# Shaping a nanobody against a DUF7811 protein

The target is a DUF7811 domain-containing protein from Chlamydomonadales, or possibly one domain of it: MHRKQLVRPMPTWEEQSLCIGATFSVAATNGMDDTRRVSIEGFCQSVDYLFASVQDALESDLGGEVLMHERQIKSGLHEVLKLTVAVPFLFGVPPQLEVLNEAIRTGGGIVDRVRHVWLIQAGSGL

The starting binder is a 114-residue nanobody: QVQLVESGGGLVQAGGSLRLSCAASGSTISDLSVGWYRQAPGKQRELVAAIFRKGRTGYADSVKGRFTLSRDNAKNTVYLQMNSLKPEDTAVYYCNVGPPSNYWGQGTQVTVSS

In silico complex, binder last:
């Protein structure tokens, strides 16, 4: 299904008749331990194309898998894609985070935010 | 409760081969993502190879082409075949299961002599 993005000063009509696009959230770990993760968020025109591109990269260059896949519709026609993926060498040498970002871009994703979360070792229990 | 029992470590000459085993109990191996890590003295533990539930495998560049993961569902076991071993492969090798189980084996020593 093709959609054209229209910009108008009448938001009520836009909310009911147009899909401006979709958003996505990709959570990535190495799939084996949870000490480090990355969240990649942004926009896309087609959640199906984005998902297919990420899945293809996981099956080829990244050597990983989709752990969870969820699609929601919010505010009528606004789609949200939530993916959780395992990329075993996401933080390897060389790191594969940029390969994942490129797969998202190839799937028509516009990356808005990349967040890193680390488990900080808190103690001196040794 | 998932538990893992590692075996197959030992001393081997450079250029030799070893096969490590990670036998699972308490869960079916095909429902698990299983990784092999190694840790040499004074270094951080590093992921060497992983096999995911669908059977897809990934390898660190340092072992690609030399190490092969396989899964035998009938024996509920993951194998790491290590060929063309080098002294730099010397480490304690751990198998683990990723989330939600987050279980780690006790490790098996691999020593590659020149």
């Amino acid at each position: 299904m093709h959609r054209k993005q229209l910009v108008r000063p009448m938001p009520t009509w836009e909310e009911q008749s147009l899909c401006i696009g979709a958003t996505f959230s990709v959570a990535a770990t190495n799939g084996m331990d949870d000490t480090r993760r990355v969240s990649i968020e942004g926009f896309c025109q087609s959640v199906d194309y984005l998902f297919a591109s990420v899945q293809d990269a996981l099956e080829s260059d990244l050597g990983g898998e989709v752990l969870m896949h969820e699609r929601q519709i919010k505010s009528g026609l606004h789609e949200v894609l939530k993916l959780t993926v395992a990329v075993p060498f996401l933080f390897g040498v060389p790191p594969q985070l940029e390969v994942l970002n490129e797969a998202i871009r190839t799937g028509g994703g516009i990356v808005d935010r990349v967040r890193h979360v680390w488990l900080i070792q808190a103690g001196s229990g040794l | 409760q998932v538990q893992l029992v590692e075996s197959g470590g030992g001393l081997v000459q450079a250029g030799g081969s070893l096969r490590l085993s990670c036998a699972a109990s308490g869960s079916t191996i095909s429902d698990l993502s299983v990784g092999w890590y190694r840790q040499a003295p004074g270094k951080q533990r590093e992921l060497v190879a992983a096999i995911f539930r669908k059977g897809r495998t990934g390898y660190a560049d340092s072992v690609k082409g030399r190490f092969t993961l396989s899964r035998d569902n009938a024996k509920n076991t993951v194998y790491l075949q290590m060929n063309s071993l080098k002294p730099e492969d010397t480490a304690v090798y751990y198998c683990n299961v990723g989330p939600p189980s987050n279980y780690w084996g006790q490790g098996t020593q691999v020593t590659v002599s020149s």

The target's site includes a loop from N30 to D34, a stretch from L58 to L67 that passes from helix through two glycines into a strand, and a nonpolar patch around P88 and F89. Nanobody residues are numbered sequentially, without an antibody numbering scheme.

All structures and binding effects here come from calculation, not experiment. Each mutant is compared with the parent sequence, meaning the best design up to that point. At the outset, the nanobody has no reliably modelled position on the target, so its residues have no known partners.

## R56K and N102F

What happens if the binder's R56, in CDR2, becomes lysine while N102, in CDR3, becomes phenylalanine? One swap keeps a positive charge and the other adds an aromatic ring.

Predicted affinity decreases. The mutant's placement is also uncertain, so there are no contacts to explain the drop.

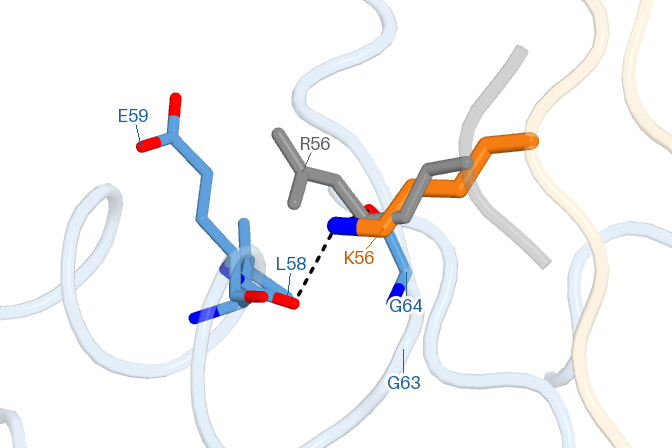
R56K near target L58, E59, G63 and G64, with the old side chain gray, the new one orange and target residues blue. In every panel, a dashed line is a polar contact in that particular model; the text counts only contacts that most of the models share.

## A50V and P99G

How does the binder respond to a branched valine at A50 in CDR2, together with glycine for P99 in CDR3?

It loses predicted affinity and remains unplaced. Glycine generally loosens a loop that proline restrains, but either swap could be responsible.

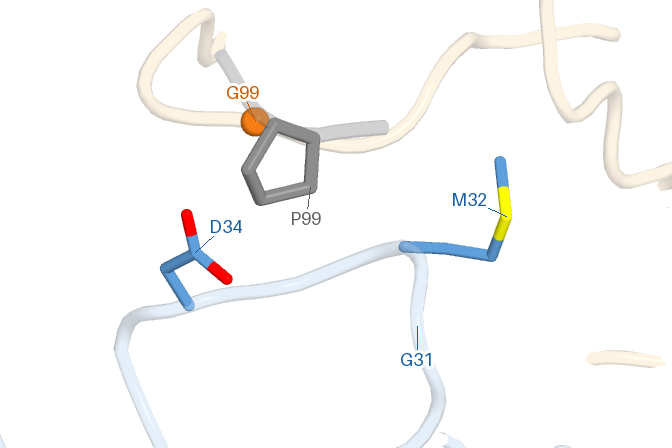
P99G with target G31, M32 and D34.

## K54P and V97L

Suppose proline replaces K54 in CDR2, and CDR3's V97 grows into leucine. What follows?

Again predicted affinity decreases, and no dependable binding arrangement emerges to show why.

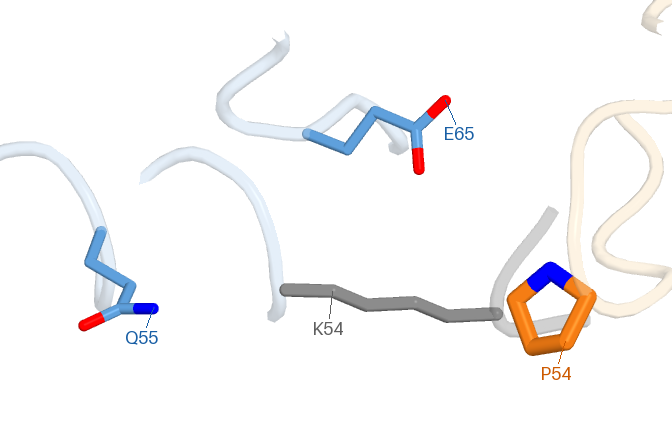
K54P with target Q55 and E65.

## G35T and P99T

What does threonine do in place of both G35 in CDR1 and P99 in CDR3?

The pair lowers predicted affinity, and docking stays uncertain. Both swaps alter backbone preferences, but their effects cannot be separated here.

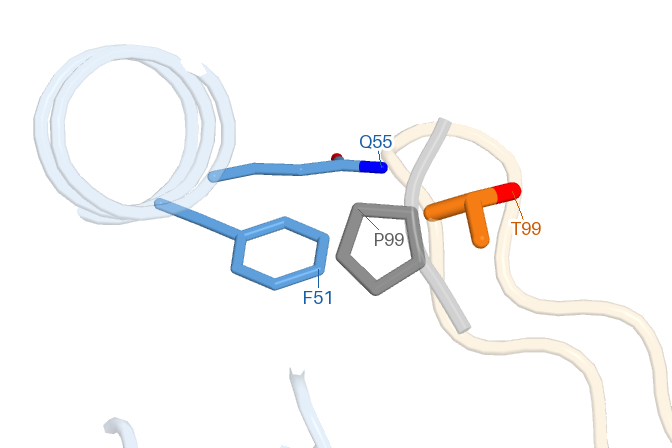
P99T near target F51 and Q55, with the old binder overlaid on the new pose.

## G58F and S101K

Now CDR2's G58 takes a phenyl ring and CDR3's S101 takes a positive charge. Which way does the prediction move?

It moves toward lower affinity. Neither new side chain can be assigned a trustworthy partner.

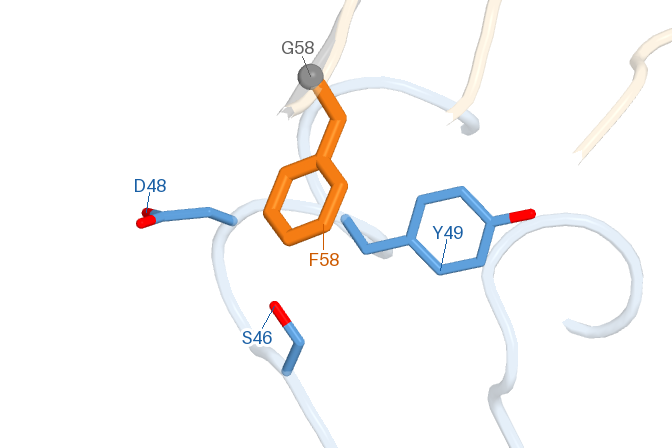
G58F near target S46, D48 and Y49, with the old binder overlaid on the new pose.

## R56Y and N102K

What if the ring goes to position 56, as tyrosine, and the lysine to position 102?

This arrangement also decreases predicted affinity, with the geometry still too uncertain to interpret.

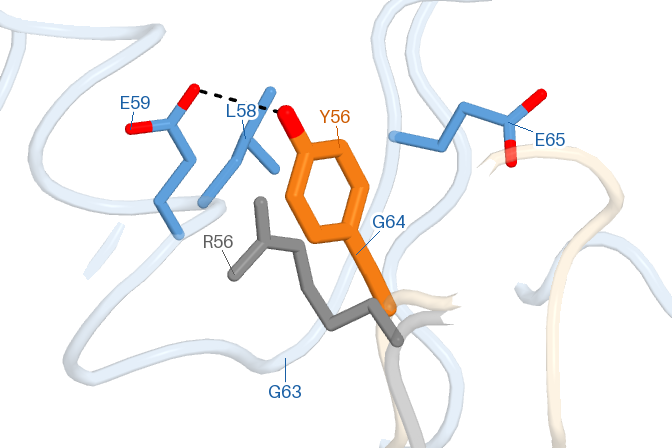
R56Y with target L58, E59, G63, G64 and E65.

## G35Y and R56T

What comes of enlarging the binder's G35 to tyrosine while shortening R56 to threonine?

Predicted affinity decreases, without a credible complex to point to a cause. The starting nanobody remains the parent sequence.

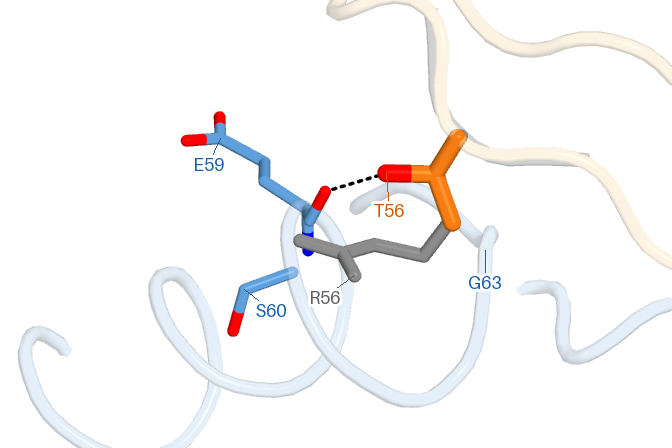
R56T near target E59, S60 and G63, with the old binder overlaid on the new pose.

## F52M and S101D

How does the binder fare with flexible methionine for F52 in CDR2 and acidic aspartate for S101 in CDR3?

Predicted affinity increases, and the nanobody now settles into a defined position. Its M52 rests against target G64, E65 and P88, while D101 has no consistent partner. Methionine may follow this surface more easily than a rigid ring, though an indirect contribution from aspartate remains possible. Both swaps enter the parent sequence.

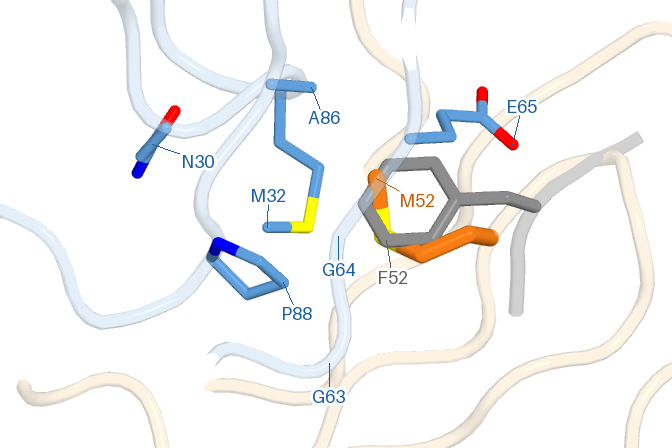
F52M with target N30, M32, G63, G64, E65, A86 and P88.

## R53F

In CDR2, the binder's R53 forms a salt bridge and a backbone hydrogen bond with target E65. What does phenylalanine do here?

It decreases predicted affinity, and the placement becomes uncertain again. A nonpolar ring cannot pair with a carboxylate, and its shape may also disturb the backbone bond. R53 stays.

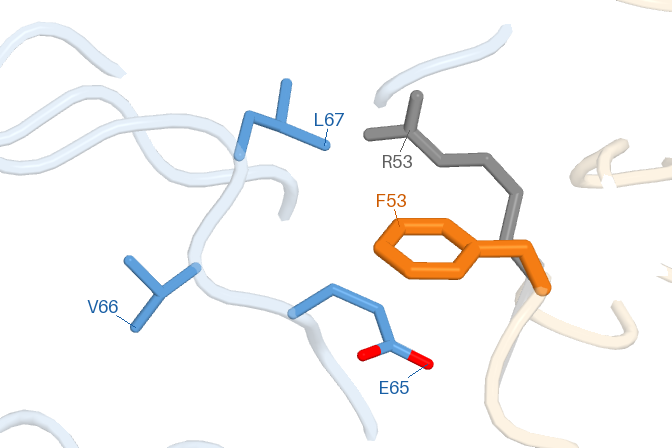
R53F with target E65, V66 and L67.

## G58S

The binder's G58 only grazes target F89. What is the effect of giving it serine's small, polar side chain?

Predicted affinity increases. S58 now packs against F89, although the binder's A50 loses contact with target M32. Serine probably fills a little space that glycine leaves empty, and it is carried forward.

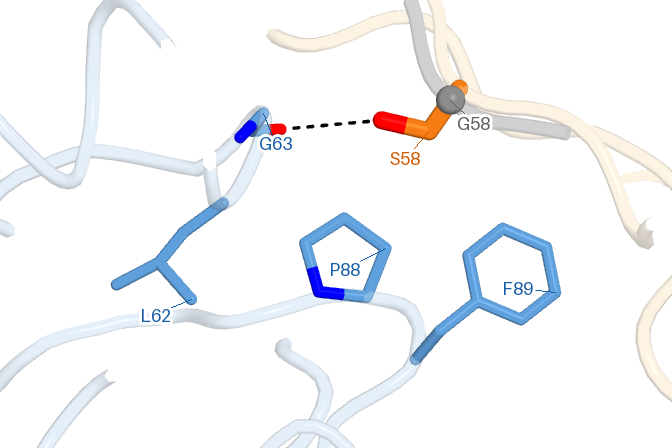
G58S with target L62, G63, P88 and F89.

## S33R and N102Y

In CDR1, the binder's S33 hydrogen-bonds to target E65, while its N102 just brushes target M32, D34 and S124. What happens with arginine at 33 and tyrosine at 102?

Predicted affinity increases sharply. R33 forms a salt bridge with target E65, packs against it and M32, and hydrogen-bonds to the backbone of G31. Y102 lies against target D33 and D34, hydrogen-bonding to the latter. The binder's Y37 and N96 also gain hydrogen bonds, to target D33 and the M32 backbone respectively.

The longer side chains seem to secure the target's acidic loop, with arginine also spanning across to the strand. This mutant cannot divide the credit between them, and both join the parent sequence.

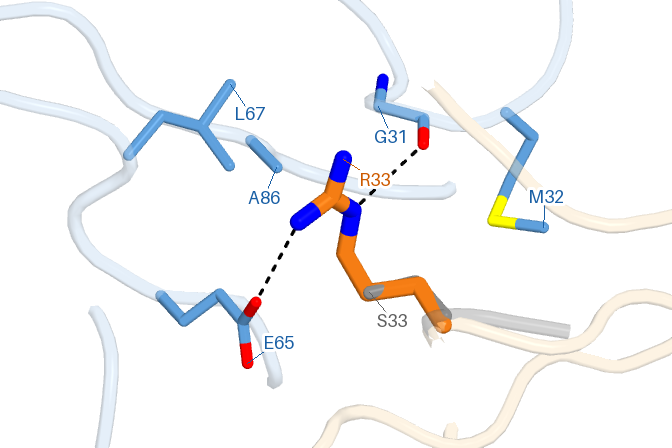
S33R with target G31, M32, E65, L67 and A86.

## R53K and Y102N

The binder's R53 holds target E65 through packing, a backbone bond and a salt bridge, and Y102 engages target D33 and D34. What if the first becomes lysine and the second returns to asparagine?

Predicted affinity is essentially unchanged. K53 keeps the packing and backbone bond but loses the salt bridge, and N102 merely skims target M32. The binder's N96 loses its bond to the M32 backbone, while Y37 gains one to the backbone of target D33.

The lost contacts appear dispensable here, perhaps because R33 still pairs with E65. The parent sequence is retained.

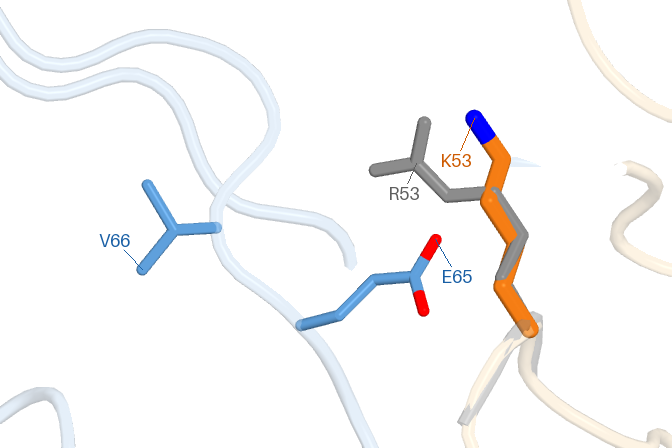
R53K with target E65 and V66.

## R33K and R53K

The binder's R33 and R53 both form salt bridges with target E65, and R33 also bonds to the target's G31 backbone. How do two lysines compare?

Predicted affinity decreases. K33 packs against target G31, M32, E65 and L67, and K53 keeps its backbone bond, but the salt bridges and the G31 hydrogen bond disappear. Positive charge alone seems insufficient: arginine's broad guanidinium group can bond in several directions at once. Since the previous mutant tolerates K53, suspicion falls on K33 or on losing both arginines together.

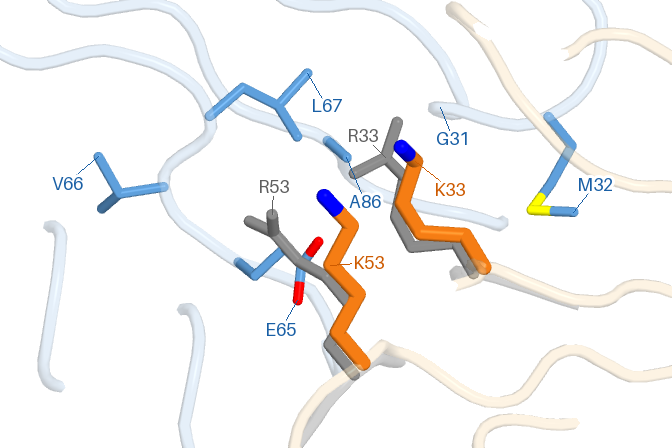
R33K and R53K with target G31, M32, E65, V66, L67 and A86.

## G35V

The binder's G35 makes only glancing contact with target M32. What does a valine bring to this spot?

It brings a large decrease in predicted affinity, and the complex is no longer well defined. Glycine probably leaves room for the target's methionine, or permits a backbone shape the binder needs. The earlier paired swaps to threonine and tyrosine are consistent with either reading.

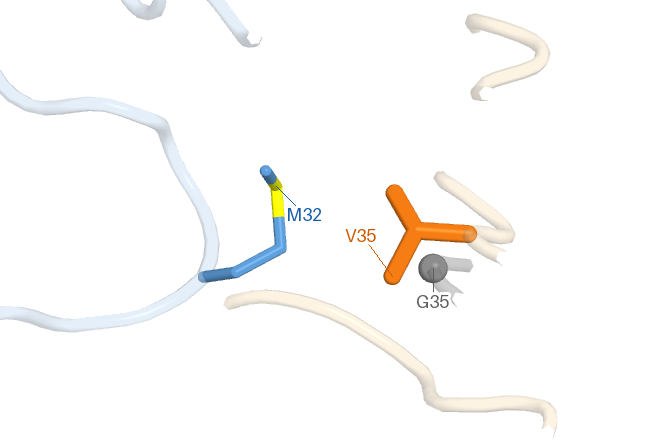
G35V with target M32.

## P99T

The binder's P99 sits against target M32 and D34. What does threonine do there as the only swap?

Predicted affinity decreases. T99 makes no lasting contact, and hydrogen bonds vanish elsewhere: from the binder's Y37 to target N30 and D33, and from N96 to the target's M32 backbone. Proline likely supplies both packing and a loop shape that supports these bonds, which also fits the earlier mutants carrying glycine or threonine here.

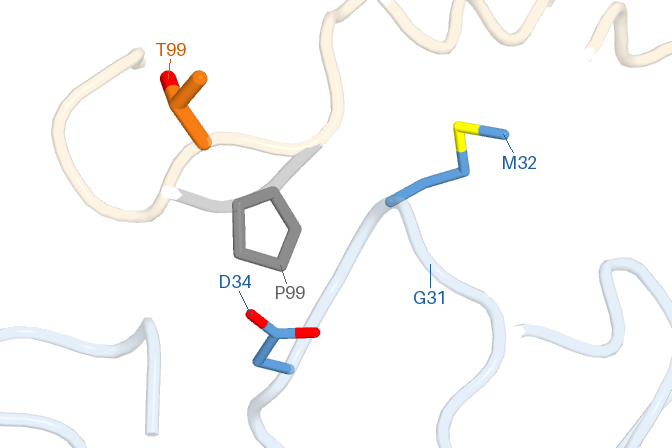
P99T with target G31, M32 and D34.

## S58F and Y59L

In the current parent sequence, S58 hydrogen-bonds to the backbone of target G63 and packs against P88 and F89. Its CDR2 neighbour Y59 lightly touches F89. What follows when they become phenylalanine and leucine, respectively?

Predicted affinity decreases steeply, and the binder's position becomes unreliable. Phenylalanine lacks serine's hydroxyl and may be too bulky despite the nonpolar surroundings. Leucine could also contribute by changing how the binder packs internally.

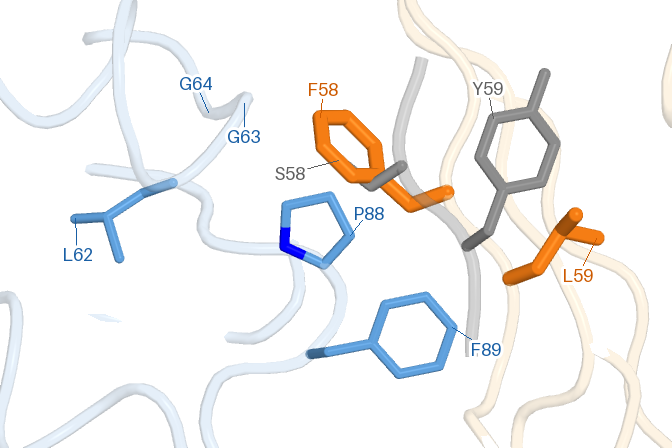
S58F and Y59L with target L62, G63, G64, P88 and F89.

## R33A

The binder's R33 links target G31 and M32 with E65. What happens when it alone is trimmed to alanine?

The result is a decrease in predicted affinity. A33 has only faint contact with target M32, which now packs against the binder's Y102 instead of P99. This single swap shows that arginine contributes in the model, probably through its combination of reach, charge and hydrogen bonding.

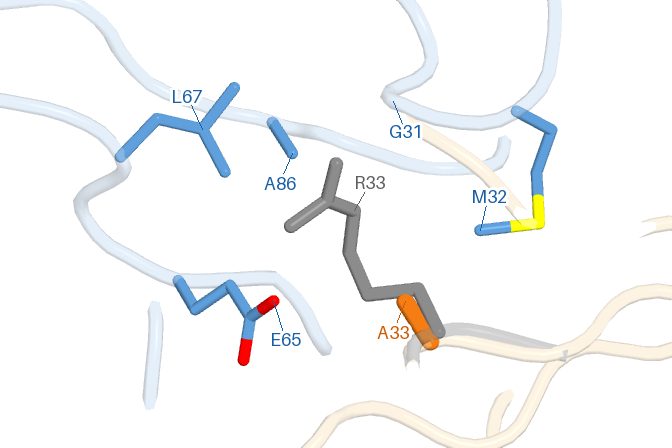
R33A with target G31, M32, E65, L67 and A86.

## S58K and N96S

The binder's S58 and N96, the latter in CDR3, hydrogen-bond to the target backbone at G63 and M32 respectively. What if 58 lengthens to lysine while 96 shortens to serine?

Predicted affinity decreases greatly. K58 bonds to the backbone of target D61 and packs against L62, G63 and F89, while S96 scarcely reaches M32. Elsewhere the binder gains contacts from M52 to target M32, K54 to E65 and P99 to L67. However, R33 loses its bond to target G31, R53 its salt bridge, and P99 its packing on M32.

The interface seems to shift, with the new contacts failing to compensate. Neither swap can be blamed alone.

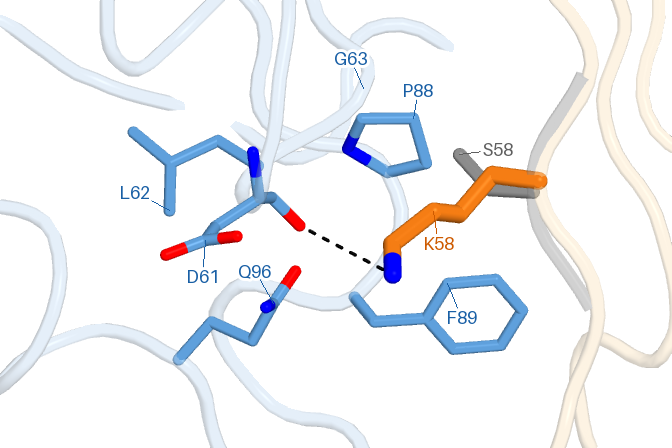
S58K with target D61, L62, G63, P88, F89 and Q96.

## What this target wants

The best design carries S33R, F52M, G58S, S101D and N102Y: QVQLVESGGGLVQAGGSLRLSCAASGSTISDLRVGWYRQAPGKQRELVAAIMRKGRTSYADSVKGRFTLSRDNAKNTVYLQMNSLKPEDTAVYYCNVGPPDYYWGQGTQVTVSS

Its predicted affinity is far higher than that of the starting nanobody, and its interface is modelled with confidence.

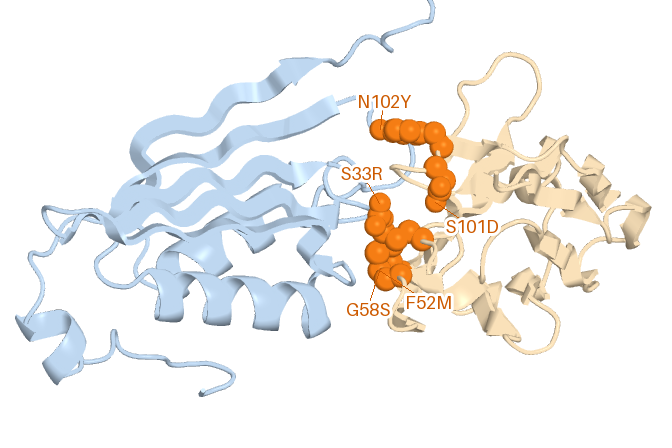
The final complex, with the target pale blue, the binder pale orange and side chains that differ from the start as orange spheres.

Around target E65, the predictions favor arginine at binder position 33, where it also reaches G31 and M32. Position 53 adds a backbone bond and suits arginine, with lysine apparently tolerated when R33 is present.

Against the target's N30 to D34 loop, they favor glycine at 35 and proline at 99, supported by hydrogen bonds from Y37 and N96. Y102 adds contacts but appears replaceable, and D101 has no demonstrated role.

Across target G63, G64, P88 and F89, they favor a small serine at 58 and, less certainly, a flexible methionine at 52. The binder's L47, A50 and A60 provide nonpolar packing on P88 or F89, while R56 bonds to the backbone of target E59.

The predictions argue against adding a side chain at 35, placing phenylalanine at 53, or giving up R33 or P99. Large residues at 58 also look unfavorable, though they appear only alongside other swaps.